Scientist: The target is a ChrR-like cupin domain-containing protein: MTAPVSPGMIRTKTGVPLPLVALPQDDLLTVNIDEIPLLEHAMGPGIHIQPLRLDPEKGQVVLMATMAPGCLLPVHYHTGTAEVWTFSGCWKYAEYPDQPQVAGSYLYEPGGSVHTFYCPEDNTEDTVVLLWMEGAQIGFNQDGTLHSINDATSIQHVTETVAVAQGTGPVGYIHGGSAGVIKS

The starting design is a 63-residue minibinder: NIFDFLSEEELEKFSKRFKEYLKEYKEKFEKAFDNGGYDEDAREDFEAMIESWEDQFDQFISA

Backbone model:
């Protein structure tokens, strides 16, 4: 068994070097969703998550969310993009009641968007989505002052807090960057 | 107005669900803390998270 290729020239079968500099990579970073515990209510009552990658340095979040009928996230502002693939159930932005998101929906939200998220109370199943988010969700008080910031850092903290409370042990999401591909 | 997109009737229904799910959450994690002997810092973080959600939601529905 040969070790992974170190940085430098990669060669063809006949020894000819390719003009490539490769990442020293001991392993692949793979997350299998059934190996990530469901962190119950981690993003609010009825909103459960399974983080796949949380990268505070790049401000990036990738997670699966499972959301119960009638859950709601109060109005919030996105500093960066959010991309949402819906696999089951139904959710809406309150601002766009005639544009439900259902299984097979892909939604792109640019930075600067403001919305109230909810799952209809009459849903007959949980709503499951894959979220890719950059930056932060910023929540507001009714007087317009800042209430909360939810970003990669805060989601890491919530993940750890809920994991402790649930007794699941460490959660095996990807921590971003090269930290997981180069073993010491 | 970013707070005015839901009717009072809709807000009442979402408020009911919020309270139901929050009660379920509190009961489940109180049992887990009691049975597991978990870190006091984690309990404090959990309680602060709950309080923050309640505060934001109460303000949102009372708009």
């Amino acid at each position: 068994m040969t070790a992974p290729v170190s940085p430098g020239m990669i060669r063809t079968k006949t020894g000819v070097p390719l003009p490539l500099v490769a990442l020293p990579q001991d392993d692949l970073l793979t997350v299998n969703i059934d190996e990530i515990p469901l962190l119950e209510h981690a993003m609010g009552p009825g909103i459960h998550i399974q983080p796949l990658r949380l990268d505070p340095e790049k401000g990036q979040v990738v997670l699966m969310a499972t959301m119960a009928p009638g859950c709601l996230l109060p109005v919030h502002y996105h500093t960066g993009t959010a991309e949402v693939w819906t696999f089951s159930g139904c959710w809406k932005y309150a601002e766009y009641p005639d544009q439900p998101q259902v299984a097979g929906s892909y939604l792109y939200e640019p930075g600067g968007s403001v919305h109230t998220f909810y799952c209809p109370e009459d849903n007959t199943e949980d709503t499951v989505v894959l979220l890719w988010m950059e930056g932060a969700q910023i929540g507001f008080n009714q007087d317009g002052t800042l209430h909360s910031i939810n970003d990669a850092t805060s989601i890491q903290h919530v993940t750890e807090t809920v994991a402790v409370a649930q007794g699941t042990g460490p959660v095996g999401y990807i921590h971003g960057g090269s930290a997981g591909v180069i073993k010491s | 107005n970013i707070f005015d997109f839901l009717s009072e009737e809709e807000l009442e229904k979402f408020s009911k669900r919020f309270k139901e799910y929050l009660k379920e959450y509190k009961e489940k994690f109180e049992k887990a803390f009691d049975n597991g002997g978990y870190d006091e810092d984690a309990r404090e973080d959990f309680e602060a998270m709950i309080e923050s959600w309640e505060d934001q939601f109460d303000q949102f529905i009372s708009a």

Which site does it cover?

Colleague: Its two helices and amino-terminal loop lie across target loops around Pro45, Leu72 and Glu121, reaching a strand at His147 and a helix around Ala165. All structures and binding effects here are computed, with no measurements behind them.

Scientist: What does F18H/A63V do to the starting design?

Colleague: It is expected to hurt, so the start remains the current lead. The binder's Phe18, in helix 1, rests on target Pro45, while its terminal Ala63 only grazes target Gln142. Polar histidine may suit proline less well, but the variant cannot be placed reliably, and either mutation could be responsible.

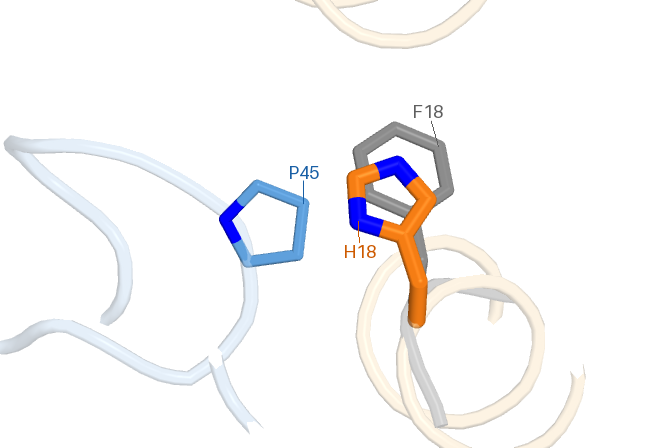
F18H beside target Pro45, with the old side chain gray, the new one orange and target residues blue. These views use one predicted model apiece and draw its polar contacts as dashes; some don't hold up in repeat predictions, and the text doesn't count them.

Scientist: And F29G/Q56Y?

Colleague: The modelled interface improves, and this becomes the current lead. In helix 2, the binder's Gln56 meets target Pro74 and His147; tyrosine keeps those and adds Leu72 and Asn141. Its ring plausibly covers this partly nonpolar patch better. Glycine at binder position 29 gives up contact with target Ala165, and the mutations' separate effects are unknown.

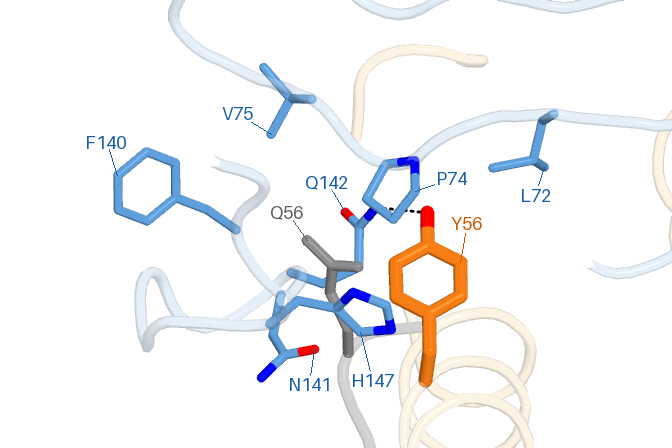
Q56Y among target Leu72, Pro74, Asn141 and His147.

Scientist: How does Y21F/L22M fare on that background?

Colleague: It is expected to be a much weaker binder. Without its hydroxyl, binder residue 21 in helix 1 loses the hydrogen bond to target Pro69's backbone. Both new side chains still touch target Pro45 and also reach His41, suggesting that extra packing does not replace that polar anchor.

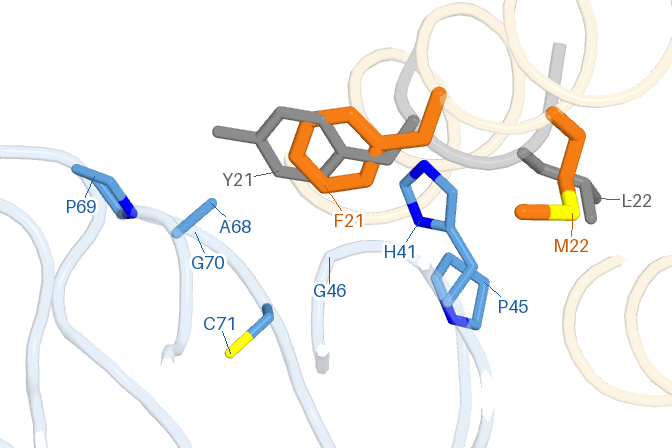
Y21F/L22M near target His41, Pro45 and Pro69.

Scientist: What about R17F/A42I?

Colleague: That is predicted to be strongly deleterious. The binder's Arg17, in helix 1, forms a salt bridge with target Glu121 and hydrogen-bonds to its backbone; a phenyl ring can do neither. Isoleucine also adds bulk where binder Ala42 meets target Val164. No dependable placement emerges, so both explanations are inferences.

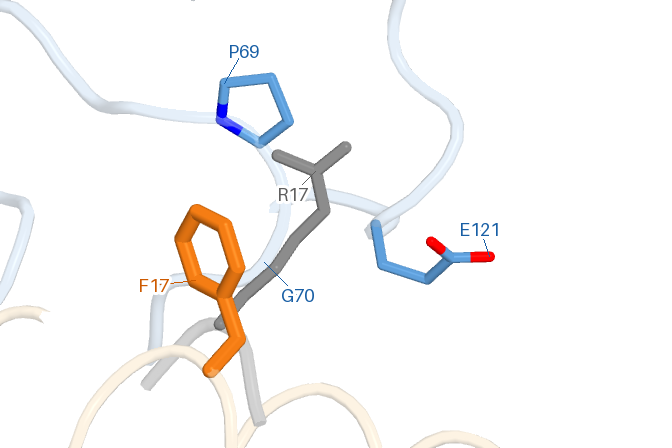
R17F overlaid on the earlier design's pose, beside target Pro69, Gly70 and Glu121.

Scientist: What happens with R17S/Y21V?

Colleague: The modelled interface deteriorates sharply. The binder's Ser17 has no lasting target contact, and its Val21 touches only target His41, abandoning Pro45, Gly46, Ala68 and Pro69. Both side chains seem too short to reach the loops that arginine and tyrosine hold.

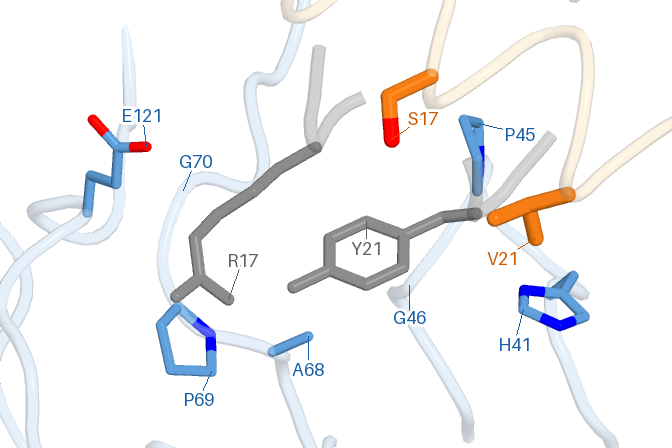
R17S/Y21V with target His41, Pro45, Pro69 and Glu121.

Scientist: And F14L/A32L?

Colleague: It is expected to reduce affinity greatly. In helix 1, the binder's Phe14 lies against target Gly70, Cys71, Leu72 and Tyr118; leucine loses Cys71 and Leu72. Farther along, binder Leu32 keeps alanine's contact with target Ala165 and adds Gln166. Losing the broad aromatic face may be the main cost, though it is not isolated.

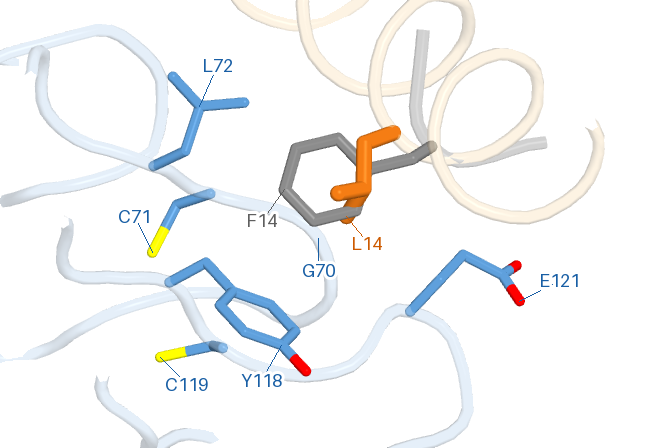
F14L beside target Gly70, Cys71, Leu72 and Tyr118.

Scientist: How about R17Q/A32M?

Colleague: This pair is expected to hurt badly. Glutamine at binder position 17 can hydrogen-bond but lacks the charge to pair with target Glu121, while methionine lengthens the side chain facing target Ala165. The lost charge is a reasonable suspect, but the variant's position on the target is uncertain.

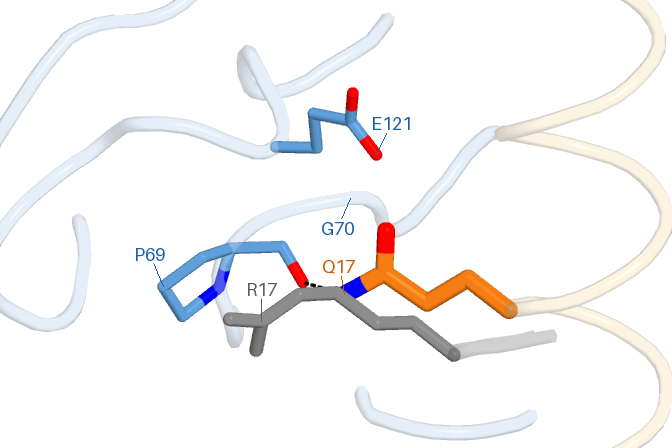
R17Q near target Pro69, Gly70 and Glu121.

Scientist: What does W53F/Y56E give?

Colleague: A far weaker binder is expected. In helix 2, the binder's Trp53 spans target Gly44, Pro45, Pro74 and His147, with its Tyr56 sharing Pro74 and His147. Phenylalanine is smaller, and glutamate brings charge toward target Leu72 and Pro74. Either could spoil the fit, but there is no trustworthy bound structure to check.

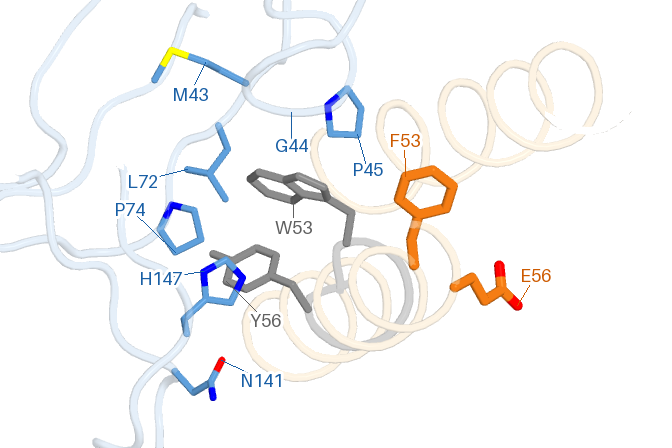
W53F/Y56E among target Pro45, Leu72, Pro74 and His147.

Scientist: And F3A/Y25E/F33W?

Colleague: Together they are predicted to be highly deleterious. The binder's loop residue 3 loses target Leu72 and Tyr118, and its residue 33, despite growing, loses target Val164 and Ala165. Binder Glu25 still touches target His41, as tyrosine does. Lost nonpolar packing at both ends of the site could explain the result.

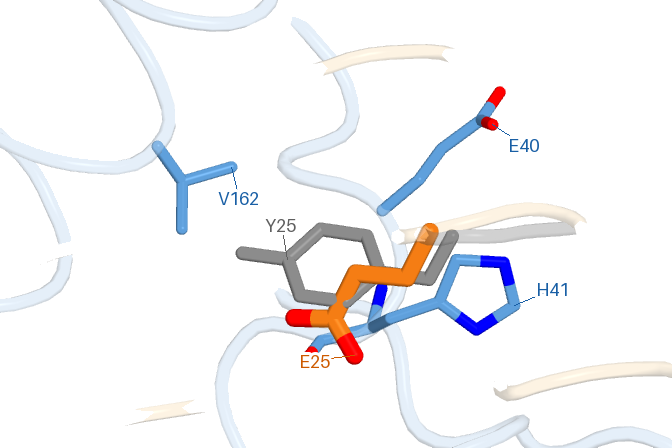
Y25E beside target Glu40, His41 and Val162.

Scientist: What about I2A/F3K/R17V?

Colleague: The modelled interface deteriorates severely. Binder positions 2 and 3 let go of target Ala94, Leu72 and Tyr118. The binder's Val17 retains target Gly70 but loses Pro69 and the bonds to Glu121. Removing both hydrophobic cover and a charge pair probably contributes.

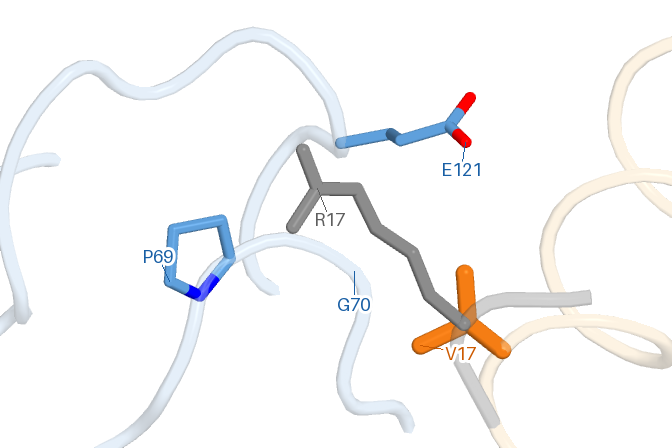
R17V with target Pro69, Gly70 and Glu121.

Scientist: How does A32M/F60L compare?

Colleague: It is expected to reduce affinity substantially. Near the end of helix 2, the binder's Phe60 leans on target Leu72, whereas leucine meets Gln142 instead, perhaps a poorer partner for a hydrocarbon. Binder Met32 keeps target Ala165 and adds Gln166, but its length and flexibility could carry a cost too.

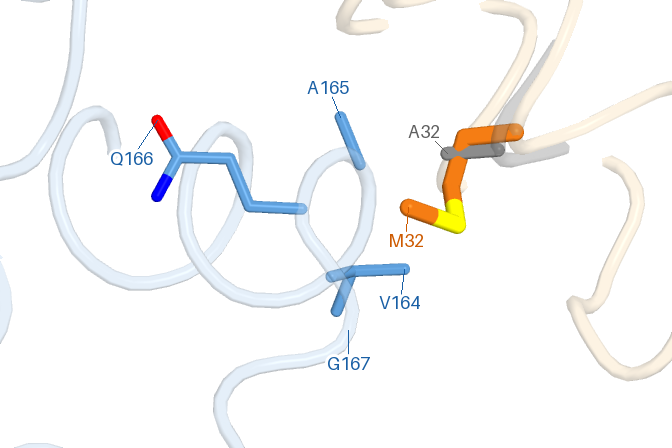
A32M near target Val164, Ala165, Gln166 and Gly167.

Scientist: And D45N/Q59L?

Colleague: That is expected to hurt. Both mutations remove hydrogen bonds from helix 2. The binder's Asp45 bonds to target His157, while asparagine simply rests against His157 and Thr161. Its Gln59 bonds to target Gln142's backbone, while leucine sits by Asn141 and Asp143, polar surroundings that probably suit it less.

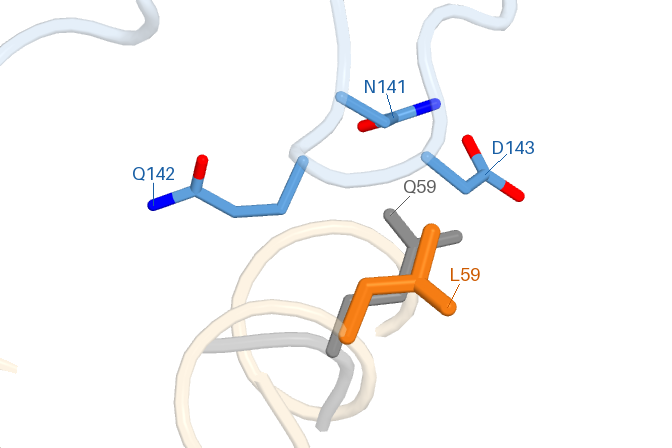
Q59L beside target Asn141, Gln142 and Asp143.

Scientist: What happens with F5L/Y25F/A32V?

Colleague: It is predicted to be beneficial, and these mutations join F29G/Q56Y in the current lead. The binder's loop residue 5 keeps target Ala94 and trades Pro97 and Tyr118 for Glu95. In helix 1, its Phe25 keeps target His41 and adds Val162, while its Val32 keeps target Ala165 and adds Gln166. A ring without a hydroxyl may suit the nonpolar Val162, but no mutation earns sole credit. Leucine and methionine also reach target Gln166 in variants predicted to be deleterious, so that contact alone explains little.

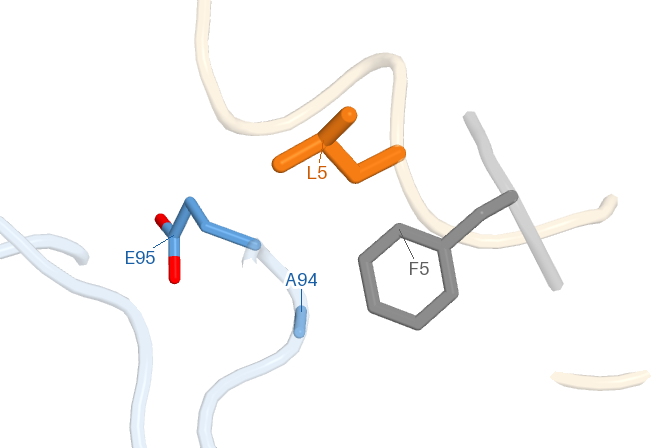
F5L near target Ala94 and Glu95, with the old binder overlaid on the new pose.

Scientist: From there, what does R17N/W53F do?

Colleague: It is expected to hurt greatly. Asparagine at binder position 17 cannot keep the salt bridge to target Glu121, and phenylalanine at 53 shrinks the ring spanning target Pro45 and Pro74. This reasoning rests on the current lead's contacts, since the variant's placement is unreliable.

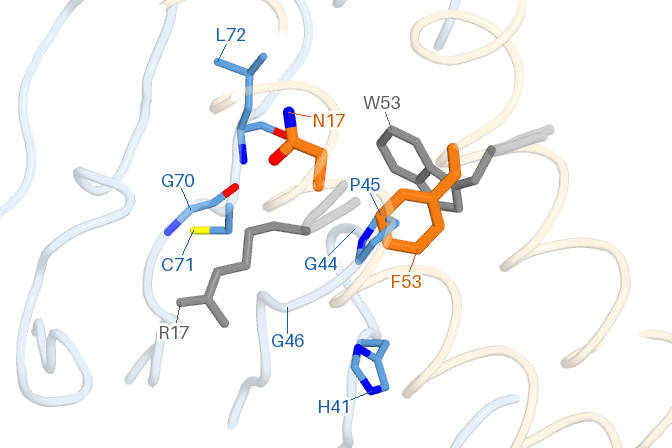
R17N/W53F overlaid on the earlier design's pose, with target Gly44, Pro45, Gly70 and Leu72.

Scientist: And W53F/Q59D?

Colleague: That is expected to be a much weaker binder, with no clear bound arrangement. Aspartate shortens and charges binder residue 59, whose glutamine touches target Asn141. Every variant containing W53F is predicted to be strongly deleterious, suggesting that tryptophan's larger ring matters, although that mutation never appears alone.

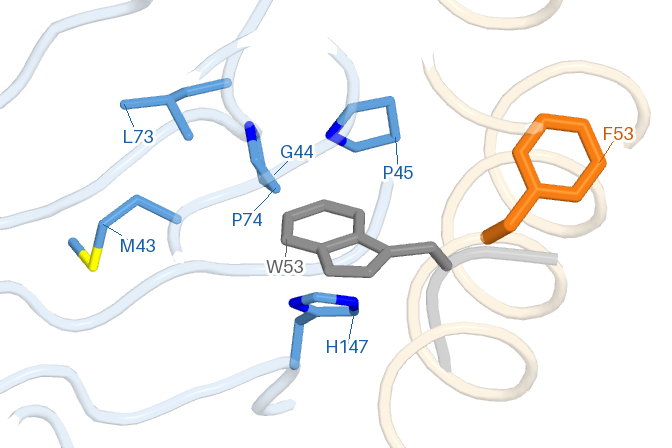
W53F overlaid on the earlier design's pose, among target Gly44, Pro45, Pro74 and His147.

Scientist: What about N1G/L6F?

Colleague: It is expected to enhance affinity, and both mutations are kept. In the amino-terminal loop, the binder's Leu6 only brushes target Leu72; phenylalanine settles against Leu72, Ala94 and Tyr118, plausibly filling that hydrophobic patch. Binder Gly1 skims target Gln142, whereas asparagine has no stable contact, and the backbone of binder Ile2 gains a hydrogen bond to Gln142, so either mutation may contribute. Elsewhere, binder Asp45 loses its packing against target His157.

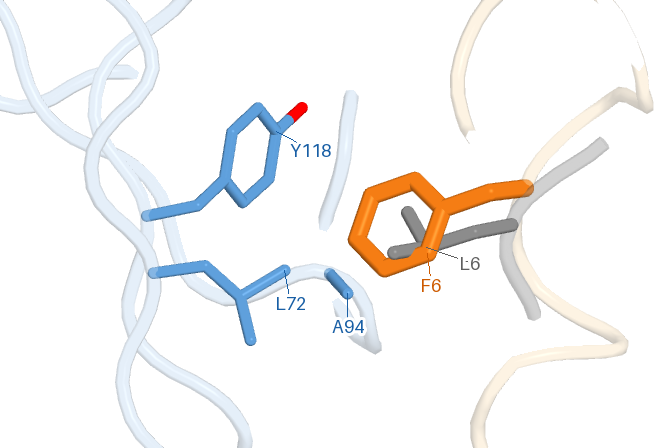
L6F beside target Leu72, Ala94 and Tyr118.

Scientist: Which design is best overall?

Colleague: The one carrying N1G/F5L/L6F/Y25F/F29G/A32V/Q56Y. It is expected to be a far stronger binder than the start, and its interface is predicted with confidence. Its sequence is: GIFDLFSEEELEKFSKRFKEYLKEFKEKGEKVFDNGGYDEDAREDFEAMIESWEDYFDQFISA

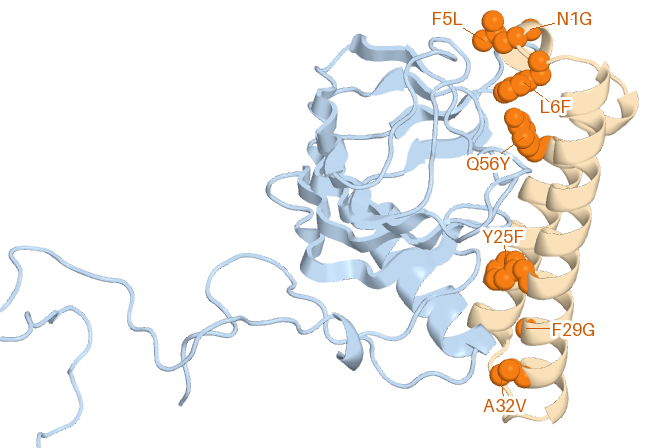
The whole final complex, with the target pale blue, the binder pale orange and side chains that differ from the start as orange spheres.

Scientist: So what does this target want from a binder?

Colleague: The mutations come in groups, so individual preferences are inferred. On binder helix 1, the predictions favor a positively charged Arg17 for target Glu121, Tyr21 with its hydroxyl for target Pro69's backbone, and an aromatic Phe14 against target Leu72 and Tyr118. On helix 2, they favor large rings, Trp53 and Tyr56, over target Pro74 and His147, flanked by the binder's Asp45 and Gln59, which hydrogen-bond to target His157 and to Asn141 and Gln142, respectively.

Around that core, they favor nonpolar side chains: binder Leu5 and Phe6 near target Ala94, and binder Phe25, Val32 and Phe33 along the target helix from Val162 to Gln166. They argue against removing the charge at binder position 17 or the hydroxyl at 21, shrinking the aromatic side chains at 3, 14, 53 or 60, placing an acid at 56, or giving up the hydrogen bonds at 45 and 59.